Biochemist: The target is a MerR family transcriptional regulator from the Bacteroidota/Chlorobiota group, and the binder is a 121-residue nanobody.

Target sequence: MPYKEREISKKYYSIGEVAEKLDLNTSLIRFWESEFEILNPKKNKKGLRKYTQKDIEIIEKIYHLLKKQGFTIDGAKKAFKRKEETDSETFQSQLENIKNRLLEIRKKI

Starting nanobody: EVQLLESGGGEVQPGGSLRLSCAASGFTVGTSVVHWYRQAPGKQREWVSTILDDGFPLYASSVKGRFTISRDNAKNTLYLQMSSLRAEDTAVYYCAKYEEISDDEKETVYWGQGTLVTVKP

Folding the sequences together gives this model.
Amino acid sequence: MPYKEREISKKYYSIGEVAEKLDLNTSLIRFWESEFEILNPKKNKKGLRKYTQKDIEIIEKIYHLLKKQGFTIDGAKKAFKRKEETDSETFQSQLENIKNRLLEIRKKI
Amino acid sequence: EVQLLESGGGEVQPGGSLRLSCAASGFTVGTSVVHWYRQAPGKQREWVSTILDDGFPLYASSVKGRFTISRDNAKNTLYLQMSSLRAEDTAVYYCAKYEEISDDEKETVYWGQGTLVTVKP
């Protein structure tokens, strides 16, 4: 049944699917992979990237830290370490807020 | 075909200023994510600055407050205004663009040939 498989239920997403979902350029996602070690998606047998939901949340957080909160890349890396050590629930709540903001941006040209 | 051509490098005194240009063809600078990198002799290439597709700038901490990335969409050109230059800023400066891919196995970064900036000791 074609409607049994939905994008939201996928374990893995391609870079094109992530870019469309977040309304980002694939080139920006690739740049962040080169800069952030925490963003390290696995590749399938054909060498294509496989992004998990956790990877998508990391991308959303990177966008928020750099663009909305004015962090440097180094500062953003430190923010991931601090949040991971102190309160993962608070971090997840912030990621949901960022996700809503990114969806708002996607509705614009 | 994507092409990037840097210019504006030269020799300056410490504290001086230069503006680098990167003329682009094969894509639209005004809707793209485009970067500046640099490579000092004997060192690995390092990221300097990025302009996002909406024009938002990002900077390495080593250059923030001294360098300004900008673009001129009518000329399809990326700029890097450098001020308060230091000896450690001496490097070949490159503009770069990651290829837009959907589900491609291959990854290409387009580089210019570079422009040399020398800050005298």
């Amino acid at each position: 049944m074609p409607y049994k498989e939905r994008e939201i239920s996928k374990k893995y997403y391609s870079i094109g699917e992530v870019a469309e979902k977040l309304d980002l350029n694939t080139s920006l996602i690739r740049f962040w992979e080169s800069e952030f070690e925490i963003l390290n998606p696995k590749k399938n047998k054909k060498g294509l990237r496989k992004y998990t939901q956790k990877d998508i949340e990391i991308i959303e957080k990177i966008y928020h830290l750099l663009k909305k909160q004015g962090f440097t890349i180094d500062g953003a890396k430190k923010a991931f370490k601090r949040k991971e050590e102190t309160d993962s629930e608070t971090f997840q709540s912030q990621l949901e807020n960022i996700k809503n903001r990114l969806l708002e941006i996607r509705k614009k040209i | 075909e994507v092409q990037l051509l840097e210019s504006g490098g030269g020799e300056v005194q410490p504290g001086g200023s230069l503006r680098l240009s990167c003329a682009a063809s094969g894509f639209t600078v005004g809707t793209s994510v485009v970067h500046w990198y640099r490579q000092a002799p004997g060192k690995q290439r390092e990221w300097v600055s990025t302009i996002l597709d909406d024009g938002f700038p990002l900077y390495a901490s080593s250059v923030k407050g001294r360098f300004t990335i900008s673009r001129d969409n009518a000329k399809n050109t990326l700029y890097l205004q450098m001020s308060s230059l230091r000896a450690e800023d001496t490097a070949v400066y490159y503009c770069a663009k990651y290829e837009e891919i959907s589900d491609d196995e291959k990854e290409t970064v387009y580089w210019g040939q570079g422009t040399l900036v020398t800050v005298k000791p």

Where is the site?

Structural biologist: It spans several helices and neighbouring loops, including target Arg30, Phe31, Arg49 and Lys67. Numbering runs sequentially along each chain, without an antibody scheme, and mutations are always in the nanobody. All the structures and binding effects here are computed, not measured. Each variant is compared with the best so far, the working design.

Biochemist: In CDR3, Tyr98 lies against target Ser27, Arg30 and Phe31 and hydrogen bonds to Ser34. How would you characterise the impact of Tyr98 to Phe on the bound state?

Structural biologist: The bound state is predicted to be stabilised, and this becomes the working design. Phe98 touches all four target residues, and binder Glu105 now meets target Gly47. The ring seems to be what matters, with the hydroxyl perhaps not repaying the cost of leaving water.

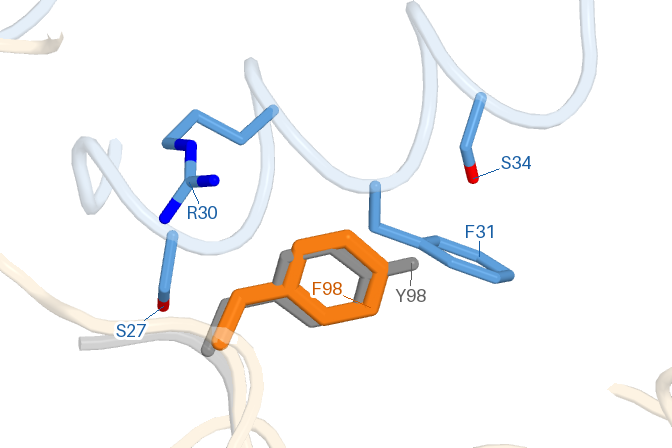
Tyr98 to Phe, with the old side chain gray, the new one orange, and target Ser27, Arg30, Phe31 and Ser34 blue. Throughout, dashed lines are the polar contacts of just the one model drawn; the description keeps to bonds found in a majority of the models.

Biochemist: Ser32, Ser102 and Asp104 only graze target Asn25, Ile15 and Leu48, respectively. How does combining Ser32 to Gly, Ser102 to His and Asp104 to Asn compare with the working design?

Structural biologist: It probably matches it in predicted binding, so the working design stays. Gly32 and His102 make no lasting contact, Asn104 rests against target Leu48 and Arg49, and binder Glu105 leaves target Gly47. These peripheral changes may matter little, or cancel out.

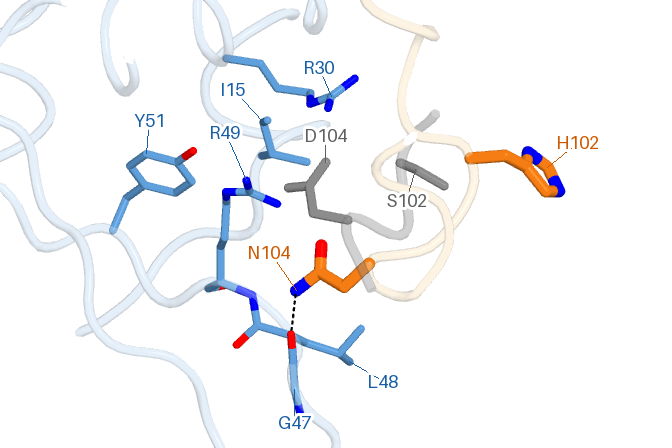
Asp104 to Asn and Ser102 to His, with target Ile15, Gly47, Leu48 and Arg49.

Biochemist: Val33 in CDR1 contacts target Leu28. In CDR2, Asp53 brushes target Asn25 and Phe56 lies against target Lys67. Tell me plainly whether Val33 to Ile, Asp53 to Gly and Phe56 to Pro together help or harm.

Structural biologist: They harm predicted binding. Ile33 shifts to target Asn25, while Gly53 and Pro56 have no stable partner. Binder Leu52 and Leu58 lose their contacts with target Leu28, Lys67 and Leu66, although binder Ser61 gains target Asp74. Loosened CDR2 packing may be responsible, but no single mutation can be blamed.

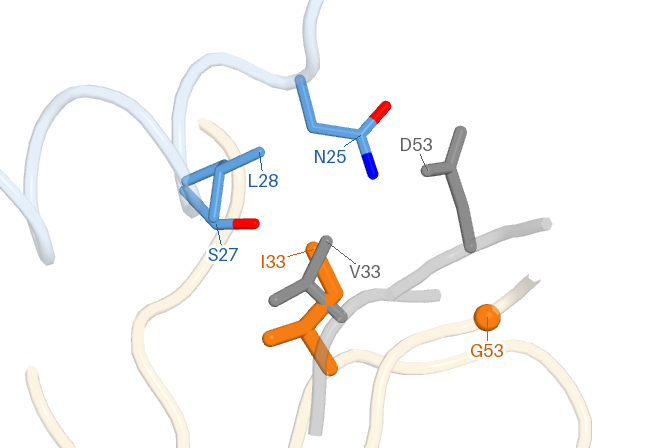
Val33 to Ile and Asp53 to Gly, with target Asn25, Ser27 and Leu28.

Biochemist: His35 in CDR1 sits against target Phe31. Does the His35 to Tyr variant gain or lose affinity?

Structural biologist: It loses a great deal of predicted affinity, and the nanobody can no longer be placed reliably. There are no trustworthy contacts to read, but the larger ring may not fit beside target Phe31.

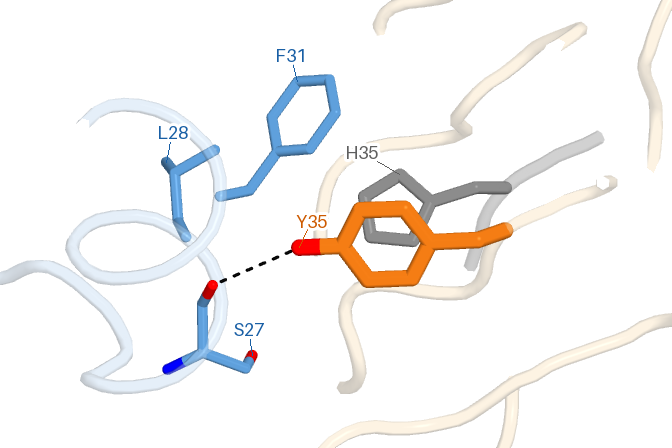
His35 to Tyr, with target Ser27, Leu28 and Phe31.

Biochemist: At that same contact with target Phe31, does His35 to Ile do anything to binding at all?

Structural biologist: Yes, it is predicted to weaken it. Ile35 still touches target Phe31, now joined by binder Thr50, but binder Phe98 loses target Ser34. A branched side chain may be a poor substitute for histidine's flat, polar ring.

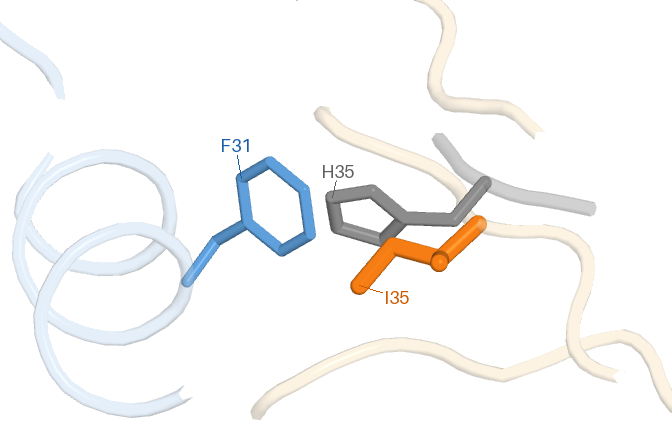
His35 to Ile, with target Phe31.

Biochemist: Val33 touches target Leu28, Phe98 covers target Ser27, Arg30, Phe31 and Ser34, and Ser102 skims target Ile15. How would Val33 to Thr, Phe98 to Trp and Ser102 to Phe change engagement?

Structural biologist: Together they greatly weaken modelled engagement. Trp98 keeps the same partners, Phe102 reaches target Gly16 and Thr26, and binder Asp53 hydrogen bonds to target Asn25. However, Thr33 loses its contact, and binder Glu107 loses a salt bridge to target Lys43. Those losses or crowding by the larger rings could explain it; the effects can't be separated.

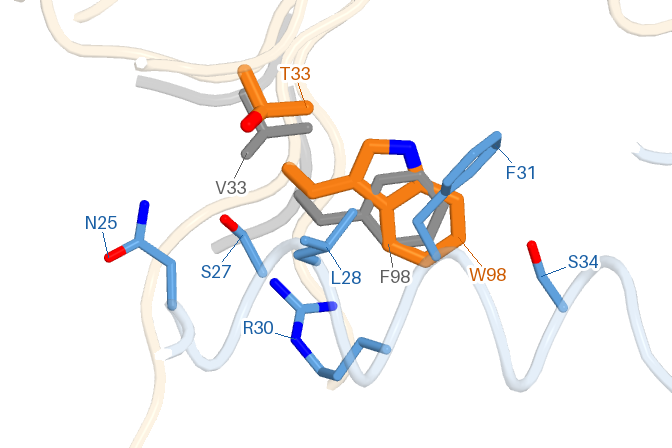
Phe98 to Trp and Val33 to Thr, with target Ser27, Leu28, Arg30, Phe31 and Ser34.

Biochemist: Phe98 to Glu replaces the ring over those four target residues with an acid. What happens to the bound state?

Structural biologist: It is strongly destabilised in the prediction, with no dependable arrangement of the complex. Despite target Arg30 nearby, the position probably needs a hydrophobic surface and tolerates a partly buried charge badly.

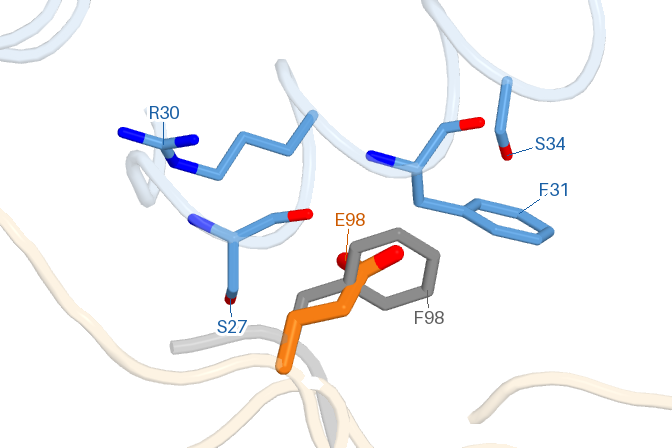
Phe98 to Glu, with target Ser27, Arg30, Phe31 and Ser34.

Biochemist: Glu99 in CDR3 hydrogen bonds to target Arg30 through its backbone. How do you evaluate Glu99 to Ser?

Structural biologist: By prediction, it probably outperforms the working design, and it is carried forward. Ser99 keeps the backbone bond and adds a side-chain hydrogen bond to target Arg30, while binder Glu105 loses target Gly47. The short hydroxyl seems better placed to meet the arginine than the long glutamate.

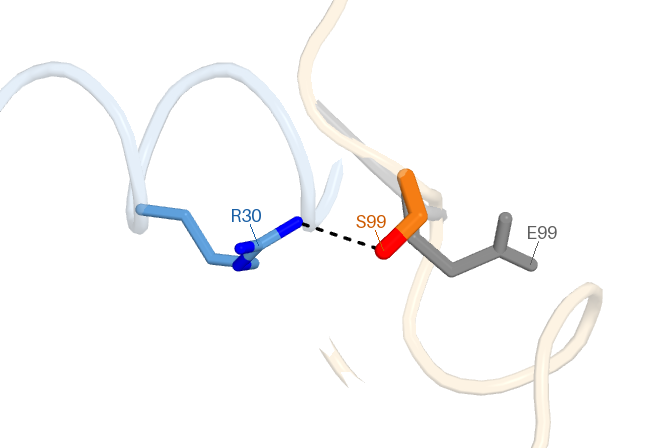
Glu99 to Ser, with target Arg30.

Biochemist: Asp54 in CDR2 forms a salt bridge with target Lys67. Does Asp54 to Gln help or harm?

Structural biologist: It harms predicted binding severely. Gln54 hardly reaches the lysine, and binder Leu52 loses contact with it too. The charge pair probably anchors this side of the interface in a way a neutral amide cannot.

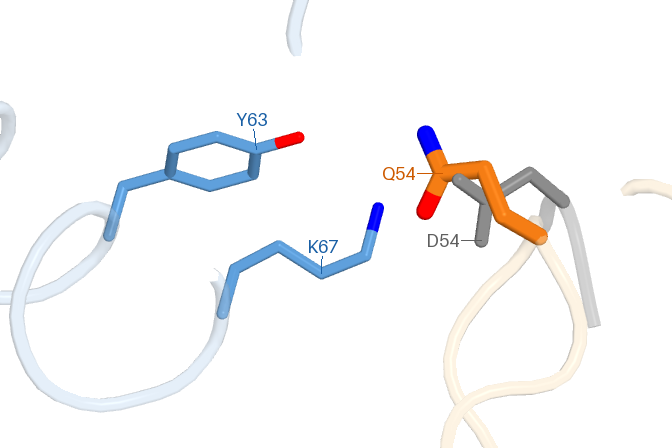
Asp54 to Gln, with target Tyr63 and Lys67.

Biochemist: Ile101 in CDR3 rests on target Ile15 and Arg30, and its backbone bonds to target Thr26. Does Ile101 to Tyr gain or lose affinity?

Structural biologist: It is expected to lose affinity. Tyr101 keeps those contacts, but hydrogen bonds disappear between binder Glu100 and the target Thr26 backbone, and between the binder Thr108 backbone and target Arg30. The bulky ring may displace the surrounding loop.

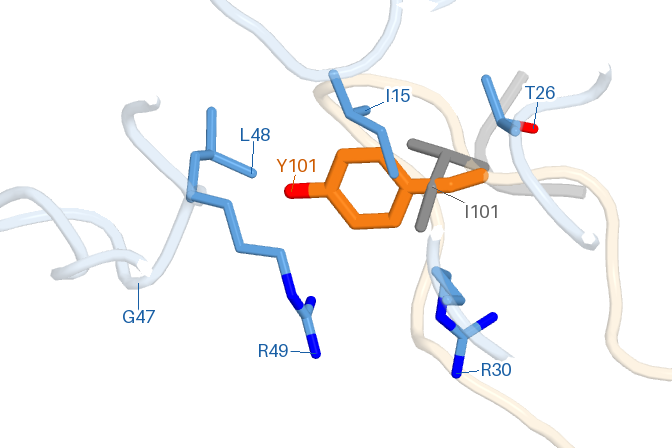
Ile101 to Tyr, with target Ile15, Thr26, Arg30 and Arg49.

Biochemist: Asp53 grazes target Asn25, Leu58 in CDR2 contacts target Leu66, and Ser99 bonds to target Arg30. Do Asp53 to Arg, Leu58 to Asp and Ser99 to Asp together do anything to binding?

Structural biologist: Yes, they sharply weaken predicted binding, leaving no credible model of the complex. Placing a charge against hydrophobic target Leu66 is one plausible cause, though either of the other mutations could contribute.

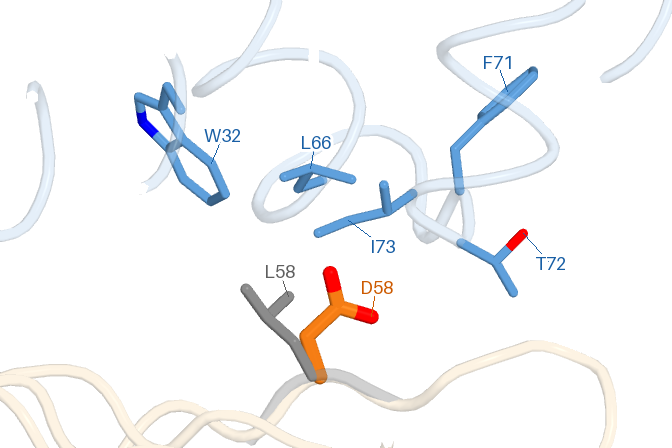
Leu58 to Asp, with the variant laid onto the working design's pose beside target Trp32, Leu66, Phe71 and Ile73.

Biochemist: Ile101 contacts target Ile15, Thr26 and Arg30, Ser102 now has no consistent partner, and Glu107 forms a salt bridge with target Arg49. How would Ile101 to Asp, Ser102 to Pro and Glu107 to Asp change engagement?

Structural biologist: They strengthen modelled engagement, and all three join the working design. Asp107 bridges to target Arg30, Lys43 and Arg49. Asp101 trades the old contacts for a backbone bond to target Arg30, and Pro102 only skims the surface. Binder Val33 and Glu100 gain target Asn25, Glu100 rearranges its bonding to target Thr26, and binder Ser99 loses its side-chain bond. The loop may now fit the basic patch better, but the credit belongs to the group.

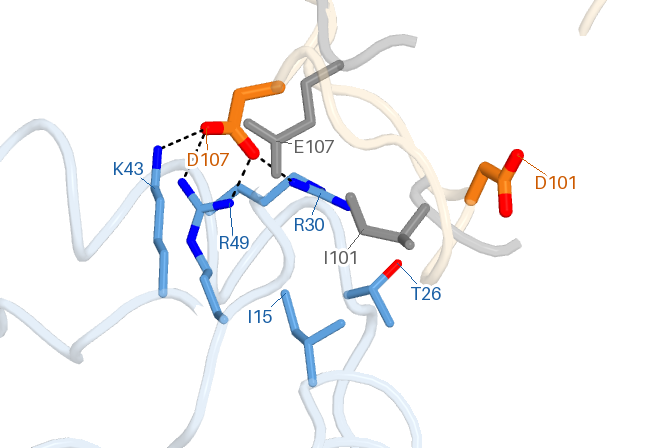
Glu107 to Asp and Ile101 to Asp, with target Ile15, Thr26, Arg30, Lys43 and Arg49.

Biochemist: Phe98 still covers target Ser27, Arg30, Phe31 and Ser34. What is the impact of Phe98 to Val on the bound state?

Structural biologist: The computed bound state is destabilised. Val98 keeps target Ser27 and Arg30 but misses Phe31 and Ser34, while binder Asp104 gains a backbone bond to target Arg30. Hydrophobicity apparently isn't enough without the ring's reach.

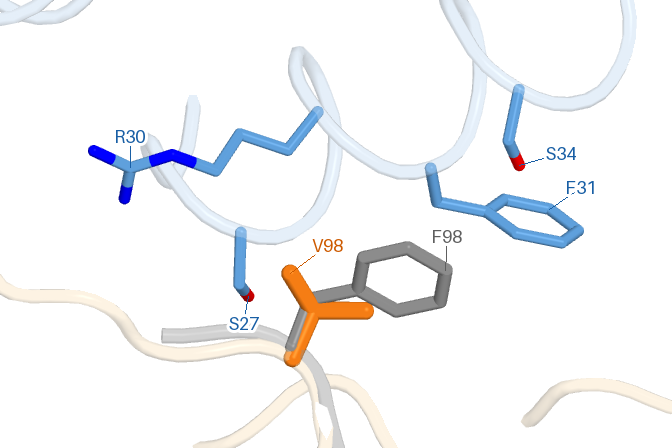
Phe98 to Val, with target Ser27, Arg30, Phe31 and Ser34.

Biochemist: Thr50 in CDR2 makes only glancing contact with target Phe31. How does Thr50 to Arg compare with the working design?

Structural biologist: It is predicted to underperform by a wide margin, and no convincing binding geometry emerges. In the working design this position faces a hydrophobic patch, which probably cannot accommodate a long, charged side chain.

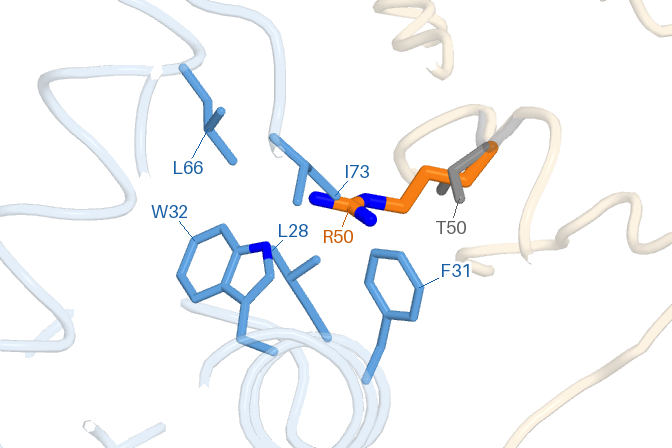
Thr50 to Arg, with the variant laid onto the working design's pose beside target Leu28, Phe31, Trp32, Leu66 and Ile73.

Biochemist: Phe56 lies against target Lys67, Glu100 contacts target Asn25 and Thr26, and Asp107 pairs with target Arg30, Lys43 and Arg49. Do Phe56 to Thr, Glu100 to Asp and Asp107 to Gly help or harm?

Structural biologist: Together they harm computed binding. Thr56 scarcely meets target Lys67, and Gly107 only brushes target Arg30. Asp100 hydrogen bonds to target Ser27, and the binder Asp104 backbone to target Arg30. The lost salt bridges and ring packing probably outweigh those gains, though their separate shares are unknown.

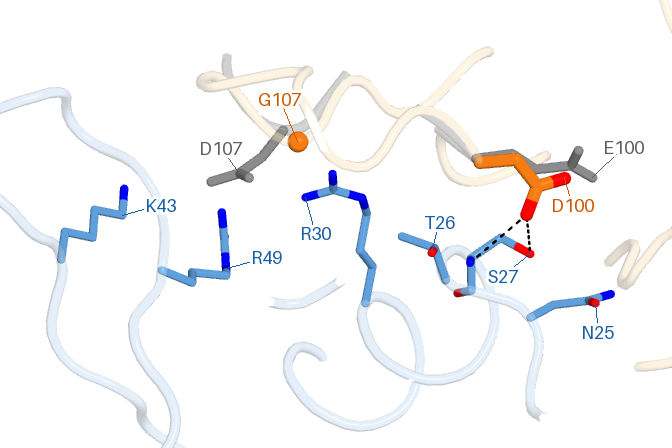
Glu100 to Asp and Asp107 to Gly, with target Asn25, Thr26, Ser27, Arg30, Lys43 and Arg49.

Biochemist: With His35 still against target Phe31, does His35 to Val gain or lose affinity?

Structural biologist: It loses predicted affinity. Val35 and binder Thr50 touch target Phe31, and binder Ser99 leans on target Arg30, but binder Val33 and Leu52 lose target Asn25 and Leu28, respectively. As with isoleucine, keeping the local contact seems insufficient to preserve the surrounding fit.

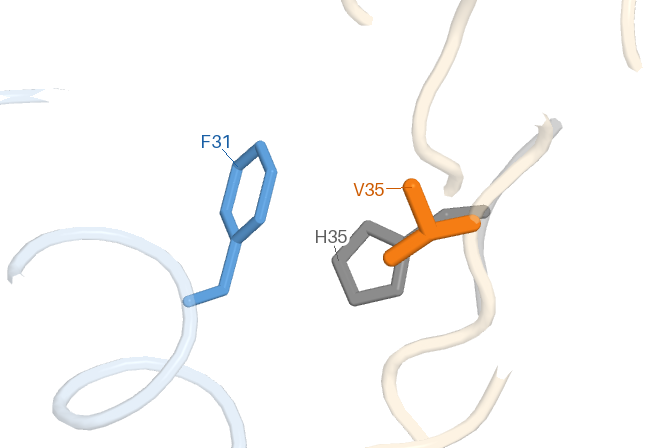
His35 to Val, with target Phe31.

Biochemist: Which design is best overall?

Structural biologist: The one carrying Tyr98 to Phe, Glu99 to Ser, Ile101 to Asp, Ser102 to Pro and Glu107 to Asp. Its predicted binding is far better than the starting nanobody's, and its interface is modelled confidently.

Final sequence: EVQLLESGGGEVQPGGSLRLSCAASGFTVGTSVVHWYRQAPGKQREWVSTILDDGFPLYASSVKGRFTISRDNAKNTLYLQMSSLRAEDTAVYYCAKFSEDPDDEKDTVYWGQGTLVTVKP

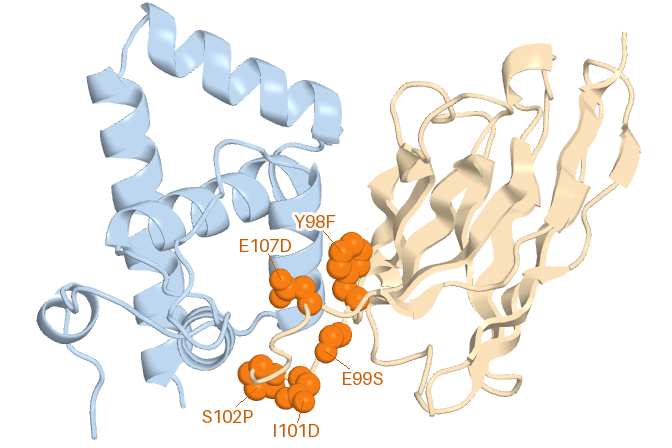
The whole final complex, with the target pale blue, the binder pale orange and side chains that differ from the start as orange spheres.

Biochemist: So what does this target want from a binder?

Structural biologist: The predictions favor a closely fitted hydrophobic centre flanked by acids. Around target Phe31, they prefer phenylalanine at binder position 98 and histidine at 35, beside framework Trp47. Binder Val33, Leu52 and Leu58 supply nonpolar packing against target Leu28 and Leu66.

On one flank, they favor an acid at binder position 54 for target Lys67, with binder Phe56 alongside. On the other, they favor a small serine at binder position 99 and the combination of Asp101, Pro102 and Asp107, near target Arg30, Lys43 and Arg49.

In the binder, they argue against neutralising position 54, shortening or charging 98, putting tyrosine or branched aliphatic residues at 35, and placing a bulky ring at 101. They also disfavor charge facing the hydrophobic patch, as with arginine at 50 and, less certainly, aspartate at 58.